The target was an HPr-rel-A system PqqD family peptide chaperone from Sphingomonas: MAPLPHFRAEPYAVHPVIATADDMTLLFHRASGETHLLAAPMPDMLELLGEAPDTAAGLTARLCDRLGIAVDEEAGTVVSHRLAELEAAGLVWRD

The starting design was a 90-residue minibinder: ENYTVNIKAEVKNSVEVDKKSLSEDKYSFHARIAVEKKGDKYYAVLKDGNDKNYEVEAEAEEDDDGNVVVEIEVKRKDGKVYDFEYEIEN

Backbone model:
Amino acid sequence: MAPLPHFRAEPYAVHPVIATADDMTLLFHRASGETHLLAAPMPDMLELLGEAPDTAAGLTARLCDRLGIAVDEEAGTVVSHRLAELEAAGLVWRD
Amino acid sequence: ENYTVNIKAEVKNSVEVDKKSLSEDKYSFHARIAVEKKGDKYYAVLKDGNDKNYEVEAEAEEDDDGNVVVEIEVKRKDGKVYDFEYEIEN
Repeated sequence: MAPLPHFRAEPYAVHPVIATADDMTLLFHRASGETHLLAAPMPDMLELLGEAPDTAAGLTARLCDRLGIAVDEEAGTVVSHRLAELEAAGLVWRD
Repeated sequence: ENYTVNIKAEVKNSVEVDKKSLSEDKYSFHARIAVEKKGDKYYAVLKDGNDKNYEVEAEAEEDDDGNVVVEIEVKRKDGKVYDFEYEIEN
């Protein structure tokens, strides 16, 4: 029985430039030297993971709470897919 | 102190909110941009992020103080435009 993975992100305080224009966020990723443009909900996901690591289900609940919406199966699917994209981009990693 | 970010955002063609849940199919977007130097000139290179709902243009150039200024414009399919500008100390 395998434990569920916990995802992590660096705290925003370690990034030199993070700027938001409405629902679009620019993040300069110091480690890679690349600039990332992220649409919602990925910036909120990164902020939440930077505060504390979590499972996909735990992050979904925290994200929905932040956004003021009910948790449902589609939210869980969206979060899981965005986590995979963020992991591929090097902004999120798992234990 | 090595970076300055100037943010300009304009909301055009505002739409009423018709959904209060996360949606897989609406305006998901991620792009990666690198600044590269070729000879004496800087270039912004889009590594990823050409999406059917978004168009990204990015430029980099050296300013009079020797800093690299990056300008990024993101155009969403419905006409919304995002402008970003930031500076890398050279």

All structures and binding outcomes described here came from computational prediction, and none was measured.

The site centred on the target strand running from E34 to A39. The binder's second strand lay alongside it, with binder F29, A31 and I33 making backbone hydrogen bonds to target A39, L37 and T35. On one side, the binder's sixth strand covered target M24 and L26 and met the acidic target residues D22 and D23, while its N-terminal loop reached target V17 and F28. On the other, a binder loop rested against the target helix bearing V78, H81 and R82. Each mutant was made from, and compared with, the best design so far, called the incumbent.

## Mutant 1: F29Y

With F29Y, predicted target binding was enhanced. In the binder's second strand, tyrosine kept phenylalanine's packing against target M24 and L37 and its backbone hydrogen bond to target A39. Elsewhere, binder V74 gained contact with target L37, and binder V5 left target V17. The added hydroxyl had no evident target partner, so the cause of the gain was unclear. F29Y was carried forward.

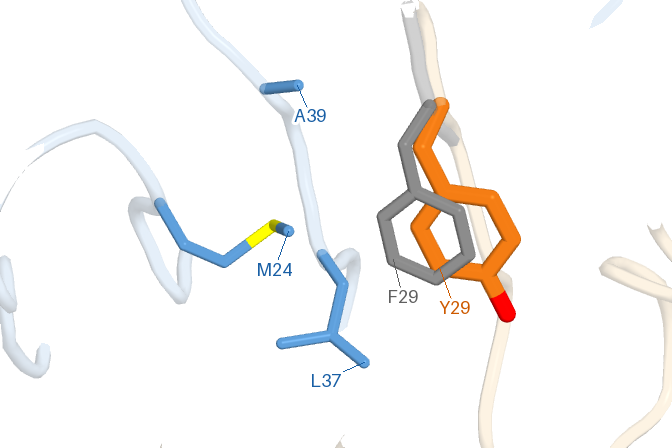
F29Y beside target M24, L37 and A39, with the old side chain gray, the new one orange and target residues blue. Each close-up shows one of several predicted models, with close polar atoms joined by dashes; the text goes by what most predictions agree on, which may be fewer bonds.

## Mutant 2: I7M and S21K

The predicted outcome of I7M with S21K was a gain in binding. Both lay in binder loops. S21 had lacked a stable partner, whereas lysine formed salt bridges with target D72 and E74. Methionine kept isoleucine's contact with target A19 but not I18. Charge pairing was a plausible benefit, although neither mutation was tested alone. Both joined F29Y in the incumbent.

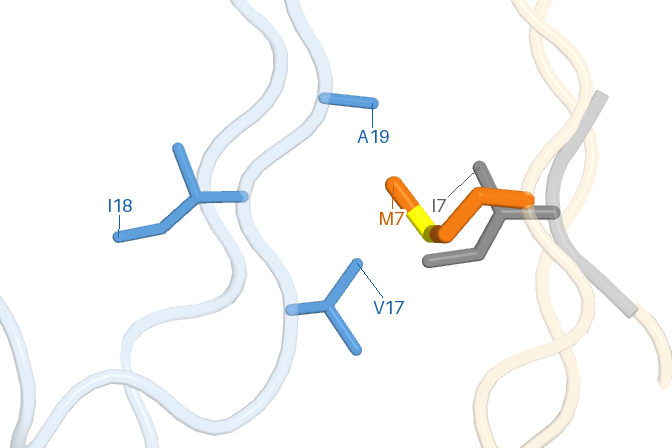
I7M beside target V17, I18 and A19.

## Mutant 3: E10K and S28G

E10K with S28G was predicted to make a far looser binder than the incumbent. Glycine removed the hydrogen bond from binder S28 to target R82 and may have made the loop more flexible. In the binder's first strand, E10 had made no lasting contact, and lysine only grazed target A21. This mutant alone could not apportion the loss.

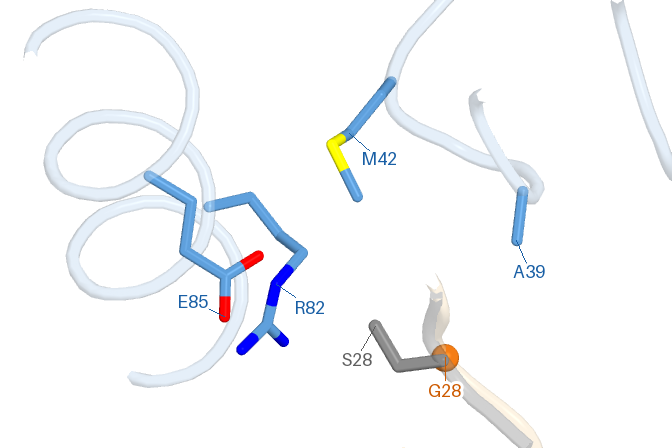
S28G beside target A39, M42, R82 and E85.

## Mutant 4: E24K

With E24K, predicted binding was greatly diminished. Binder loop residue E24 had lain against target V78, hydrogen-bonded to H81 and formed a salt bridge with R82. Lysine made only a backbone hydrogen bond to target E74, and binder K21 lost its salt bridges. A positive charge probably suited the neighbourhood of target R82 poorly.

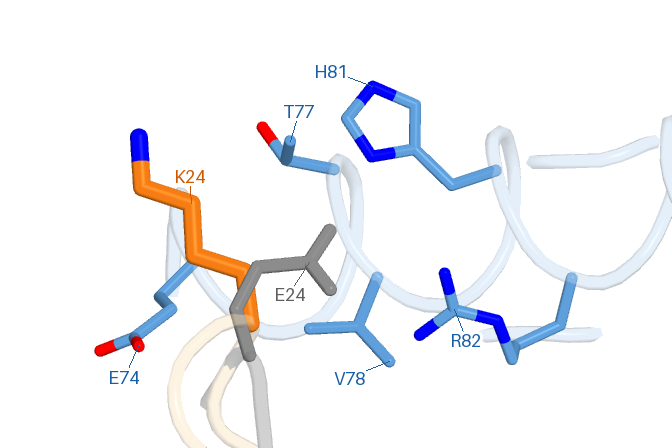
E24K beside target E74, V78, H81 and R82.

## Mutant 5: M7L and Y82F

The computed outcome of M7L with Y82F was a large loss of binding. Binder residue 7 shifted from target A19 to V17. In the binder's sixth strand, phenylalanine lacked the hydroxyl that had bonded to target D23, and it rested on target A21 and M24. Either change, or their combination, could have been responsible.

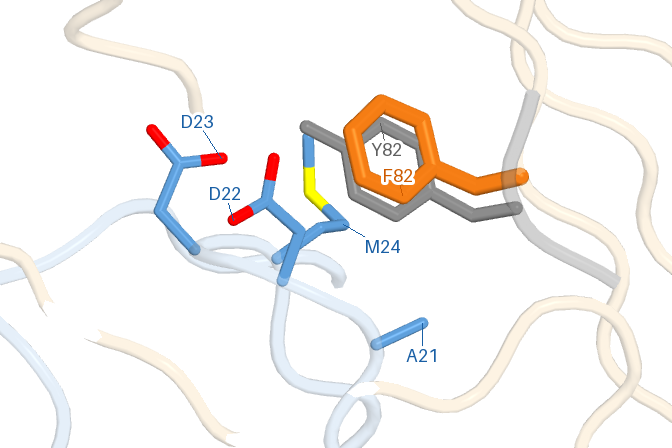
Y82F beside target A21, D22, D23 and M24.

## Mutant 6: T4N

T4N was predicted to loosen binding. Neither threonine nor asparagine at this binder loop position held a steady target contact. Binder Y3 left target P16 and binder K21 lost its salt bridges, which suggested an indirect effect that the local contacts did not explain.

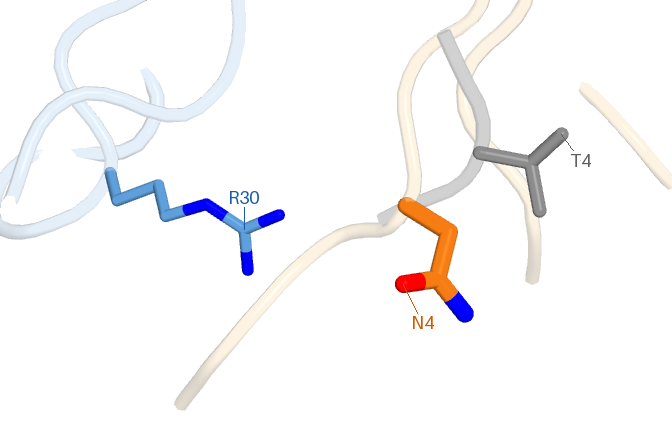
T4N with target R30.

## Mutant 7: E24S

With E24S, modelled binding was diminished. Serine, short and uncharged, merely brushed target R82 and reproduced none of glutamate's interactions with the helix. Binder D25 took over hydrogen bonding to target H81, apparently without compensating, and the salt bridges of binder K21 disappeared again.

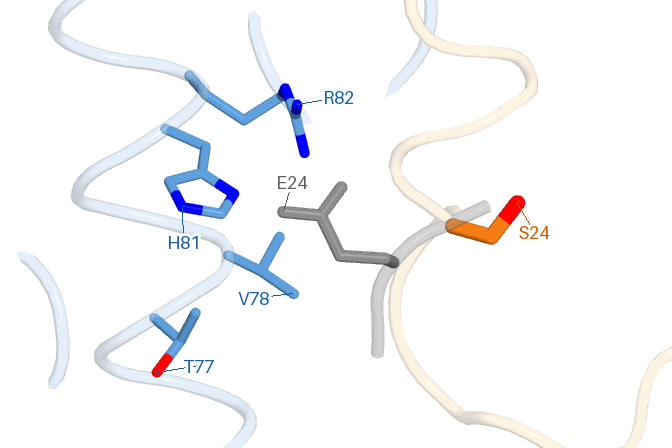
E24S beside target V78, H81 and R82.

## Mutant 8: E24L

The predicted outcome of E24L was a loss of binding. Leucine packed against target V78 and H81, and its backbone bonded to target E74, but it could not supply glutamate's polar links to H81 and R82. Hydrophobic contact seemed an inadequate replacement.

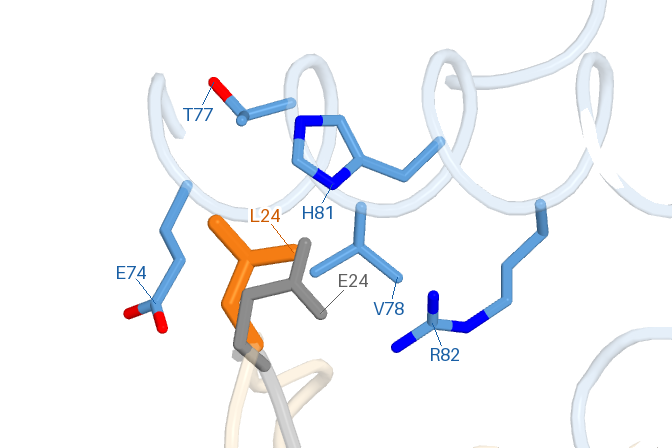
E24L beside target E74, V78, H81 and R82.

## Mutant 9: E10K

E10K alone was predicted to give a looser binder. Lysine again scarcely reached target A21, while binder E24 lost its hold on target V78, H81 and R82, for no evident local reason. The setback was smaller than in mutant 3, suggesting that S28G had added to the damage there.

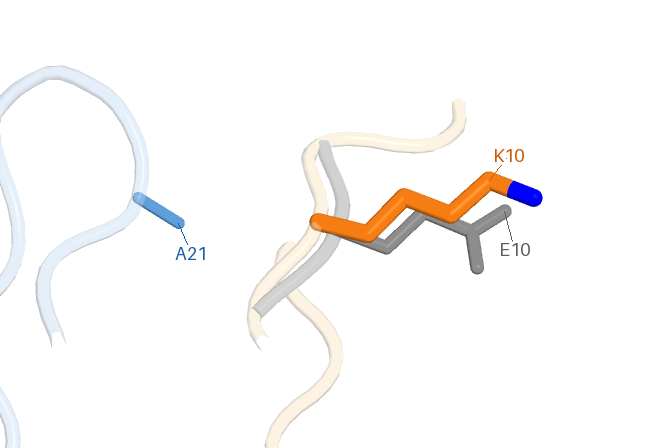
E10K beside target A21.

## Mutant 10: E24Y and H30T

With E24Y and H30T, computed binding was diminished. Tyrosine lay against target P41 and V78, without glutamate's polar bonds. In the binder's second strand, H30 had hydrogen-bonded to target H36 and touched H36, L38 and A89; threonine touched only target L38 and M42. Both positions thus gave up polar interactions, and their effects could not be separated.

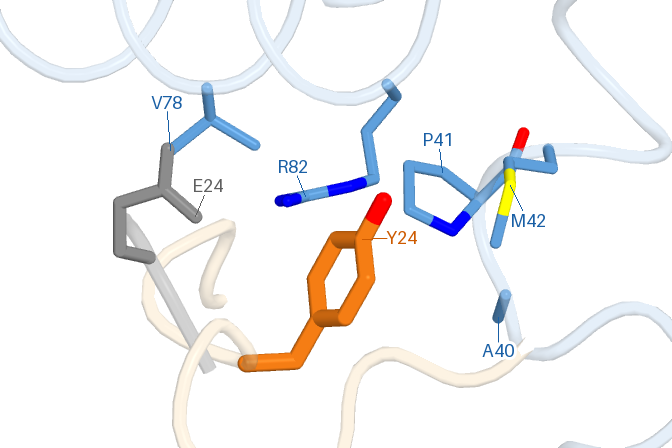
E24Y near target P41, V78 and R82, with the old binder superposed on the new pose.

## Mutant 11: E73D and Y82F

The predicted outcome of E73D with Y82F was no real change in binding. Binder position 73, in the fifth strand, had no steady target partner before or after. Binder F82 again traded target D23 for A21 while keeping M24. The tyrosine hydroxyl therefore appeared dispensable here, which cast suspicion on M7L, or the combination, in mutant 5. The incumbent was retained.

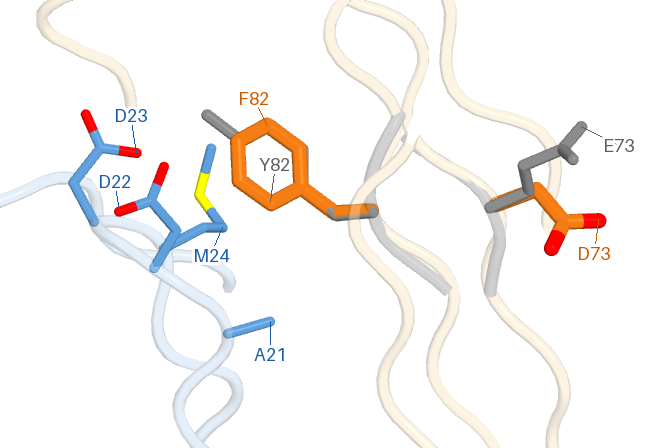
Y82F and E73D, with target A21, D22, D23 and M24.

## Mutant 12: E24D

E24D was predicted to make the binder looser. Aspartate preserved the packing against target V78, the hydrogen bond to H81 and the salt bridge with R82, so these contacts did not explain the loss. Its shorter reach may have required the binder to shift: binder L22 gained contacts, while binder I88 left target F28.

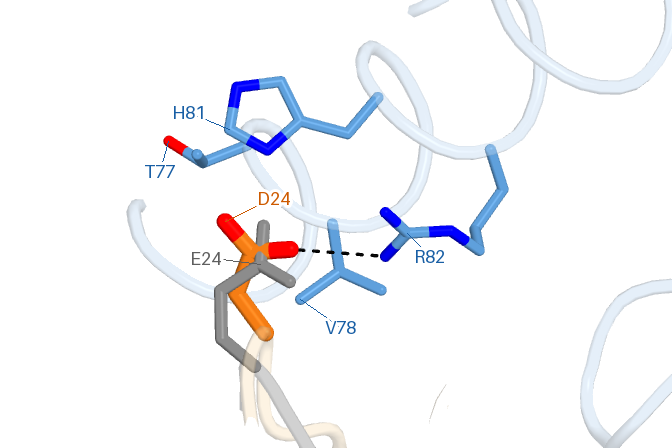
E24D beside target V78, H81 and R82.

## Mutant 13: K19P and Y82F

With K19P and Y82F, expected binding was diminished. Binder F82 touched target A21, D23 and M24 without the hydrogen bond. Neither residue at binder position 19 engaged the target steadily, but nearby K21 lost its salt bridges and E24 left target V78. Proline may have constrained the loop unfavorably, though it was not tested alone.

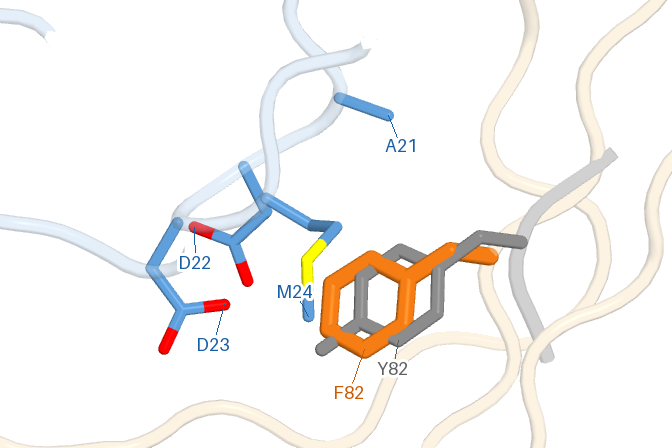
Y82F beside target A21, D22, D23 and M24.

## Mutant 14: A31K

The modelled outcome of A31K was a loss of binding. In the binder's second strand, lysine kept both the backbone pairing and the packing with target L37. These unchanged contacts offered no explanation, although a long, charged side chain may have been costly beside a hydrophobic residue.

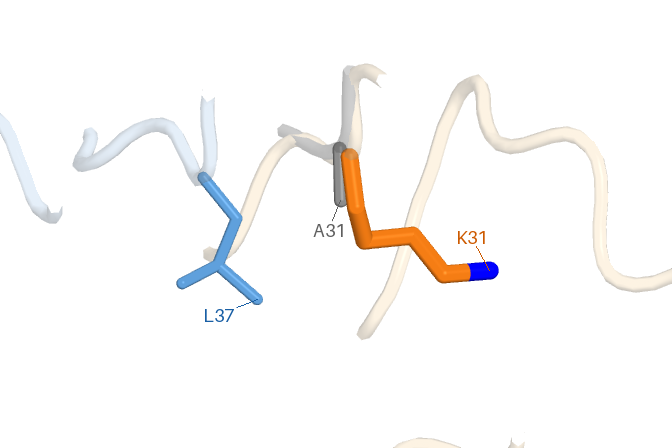
A31K beside target L37.

## Mutant 15: L22A

L22A was expected to yield a looser binder. Leucine in this binder loop had packed against target A75 and V78, whereas alanine only skimmed target L67, I69 and A75. Binder K21 also lost target D72, and binder E24 lost target V78. Leucine's bulk probably helped seat the loop against the helix.

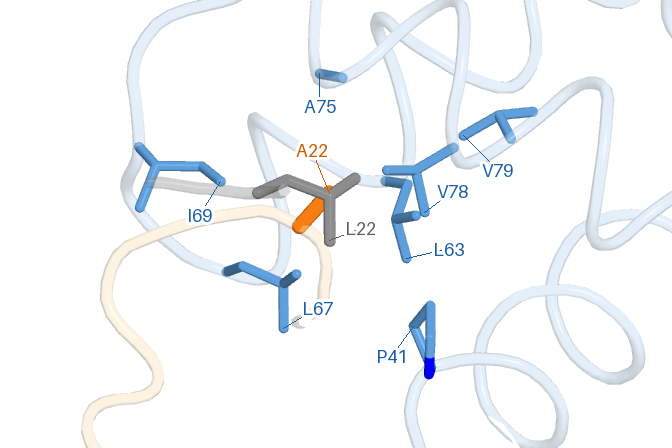
L22A beside target L67, I69, A75 and V78.

## Mutant 16: E24D and Y82M

With E24D and Y82M, predicted binding was diminished. This time aspartate made only glancing contact with target E74, abandoning V78, H81 and R82. Methionine, like phenylalanine, rested on target A21 and M24 without bonding to D23. Because E24D had been unfavorable alone, the loss could not be assigned to Y82M.

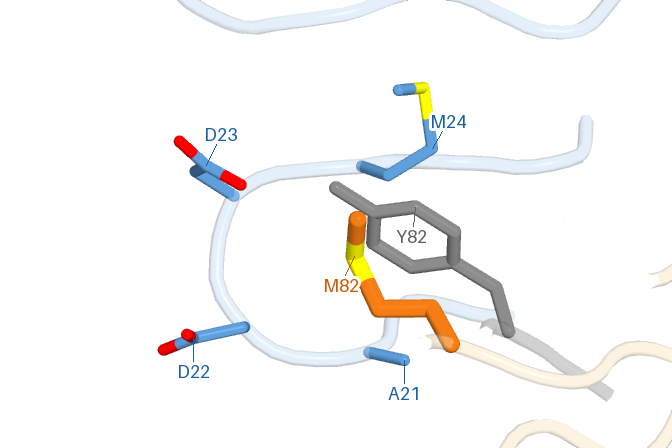
Y82M beside target A21, D22, D23 and M24.

## Mutant 17: Y3F and R32H

The computed outcome of Y3F with R32H was a large loss of binding. In the binder's N-terminal loop, phenylalanine kept target F28 but exchanged P16 for R30. In its second strand, histidine kept target H36 but lost arginine's salt bridge with target E34, consistent with a shorter, mostly neutral side chain. Neither mutation's share was isolated.

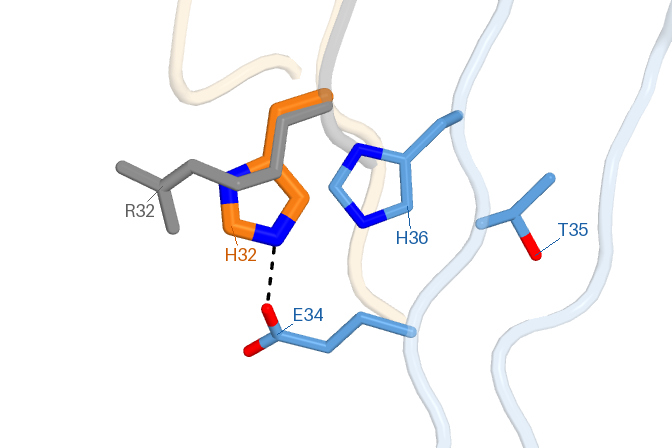
R32H beside target E34, T35 and H36.

## Mutant 18: Y3W

Y3W was predicted to make a far looser binder. Tryptophan stayed on target F28, left P16 and made a backbone hydrogen bond to target R30. Binder I88 lost target F28, and binder K21 lost target D72. The larger ring may have displaced the binder. As with phenylalanine, a move from target P16 toward R30 accompanied the loss.

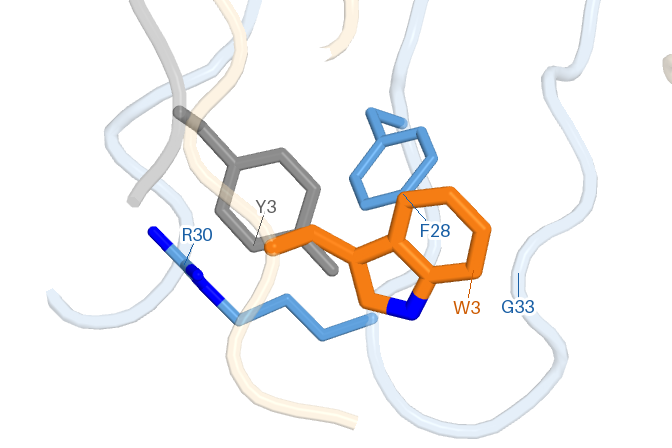
Y3W near target F28, R30 and G33, with the old binder superposed on the new pose.

## The resulting design

The best design was mutant 2, carrying F29Y, I7M and S21K: ENYTVNMKAEVKNSVEVDKKKLSEDKYSYHARIAVEKKGDKYYAVLKDGNDKNYEVEAEAEEDDDGNVVVEIEVKRKDGKVYDFEYEIEN

It was predicted to bind far better than the starting design, and its interface was modelled with confidence.

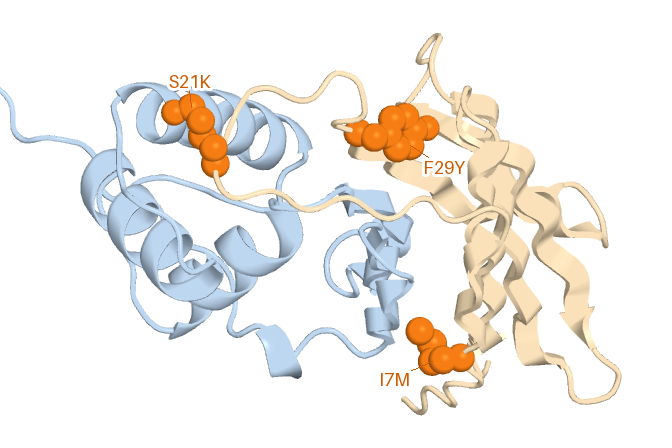
The final complex, with the target pale blue, the binder pale orange and side chains that differ from the start as orange spheres.

The predictions favored a binder that paired its backbone with target T35, L37 and A39 and covered the adjoining hydrophobic surface. Tyrosine was preferred to phenylalanine at binder position 29, and alanine to lysine at 31. Binder H30 and R32 supplied polar partners for target H36 and E34, though neither was varied alone. Binder F84 and Y86, never mutated, covered the patch around target L26, while position 82 appeared to tolerate an aromatic ring without a hydroxyl.

Along the target helix, the favored binder loop offered lysine at 21 for target D72 and E74, a bulky hydrophobic residue at 22 for target A75 and V78, glutamate at 24 for target H81 and R82, and serine at 28 for target R82. Every replacement of that glutamate fared worse, even aspartate. Near the binder's N terminus, the predictions favored Y3, T4 and M7, although the gain from M7 and K21 was established only as a pair. They argued against tryptophan at binder position 3, lysine at 10 and probably proline at 19, and against assuming that a residue without target contacts was free to change.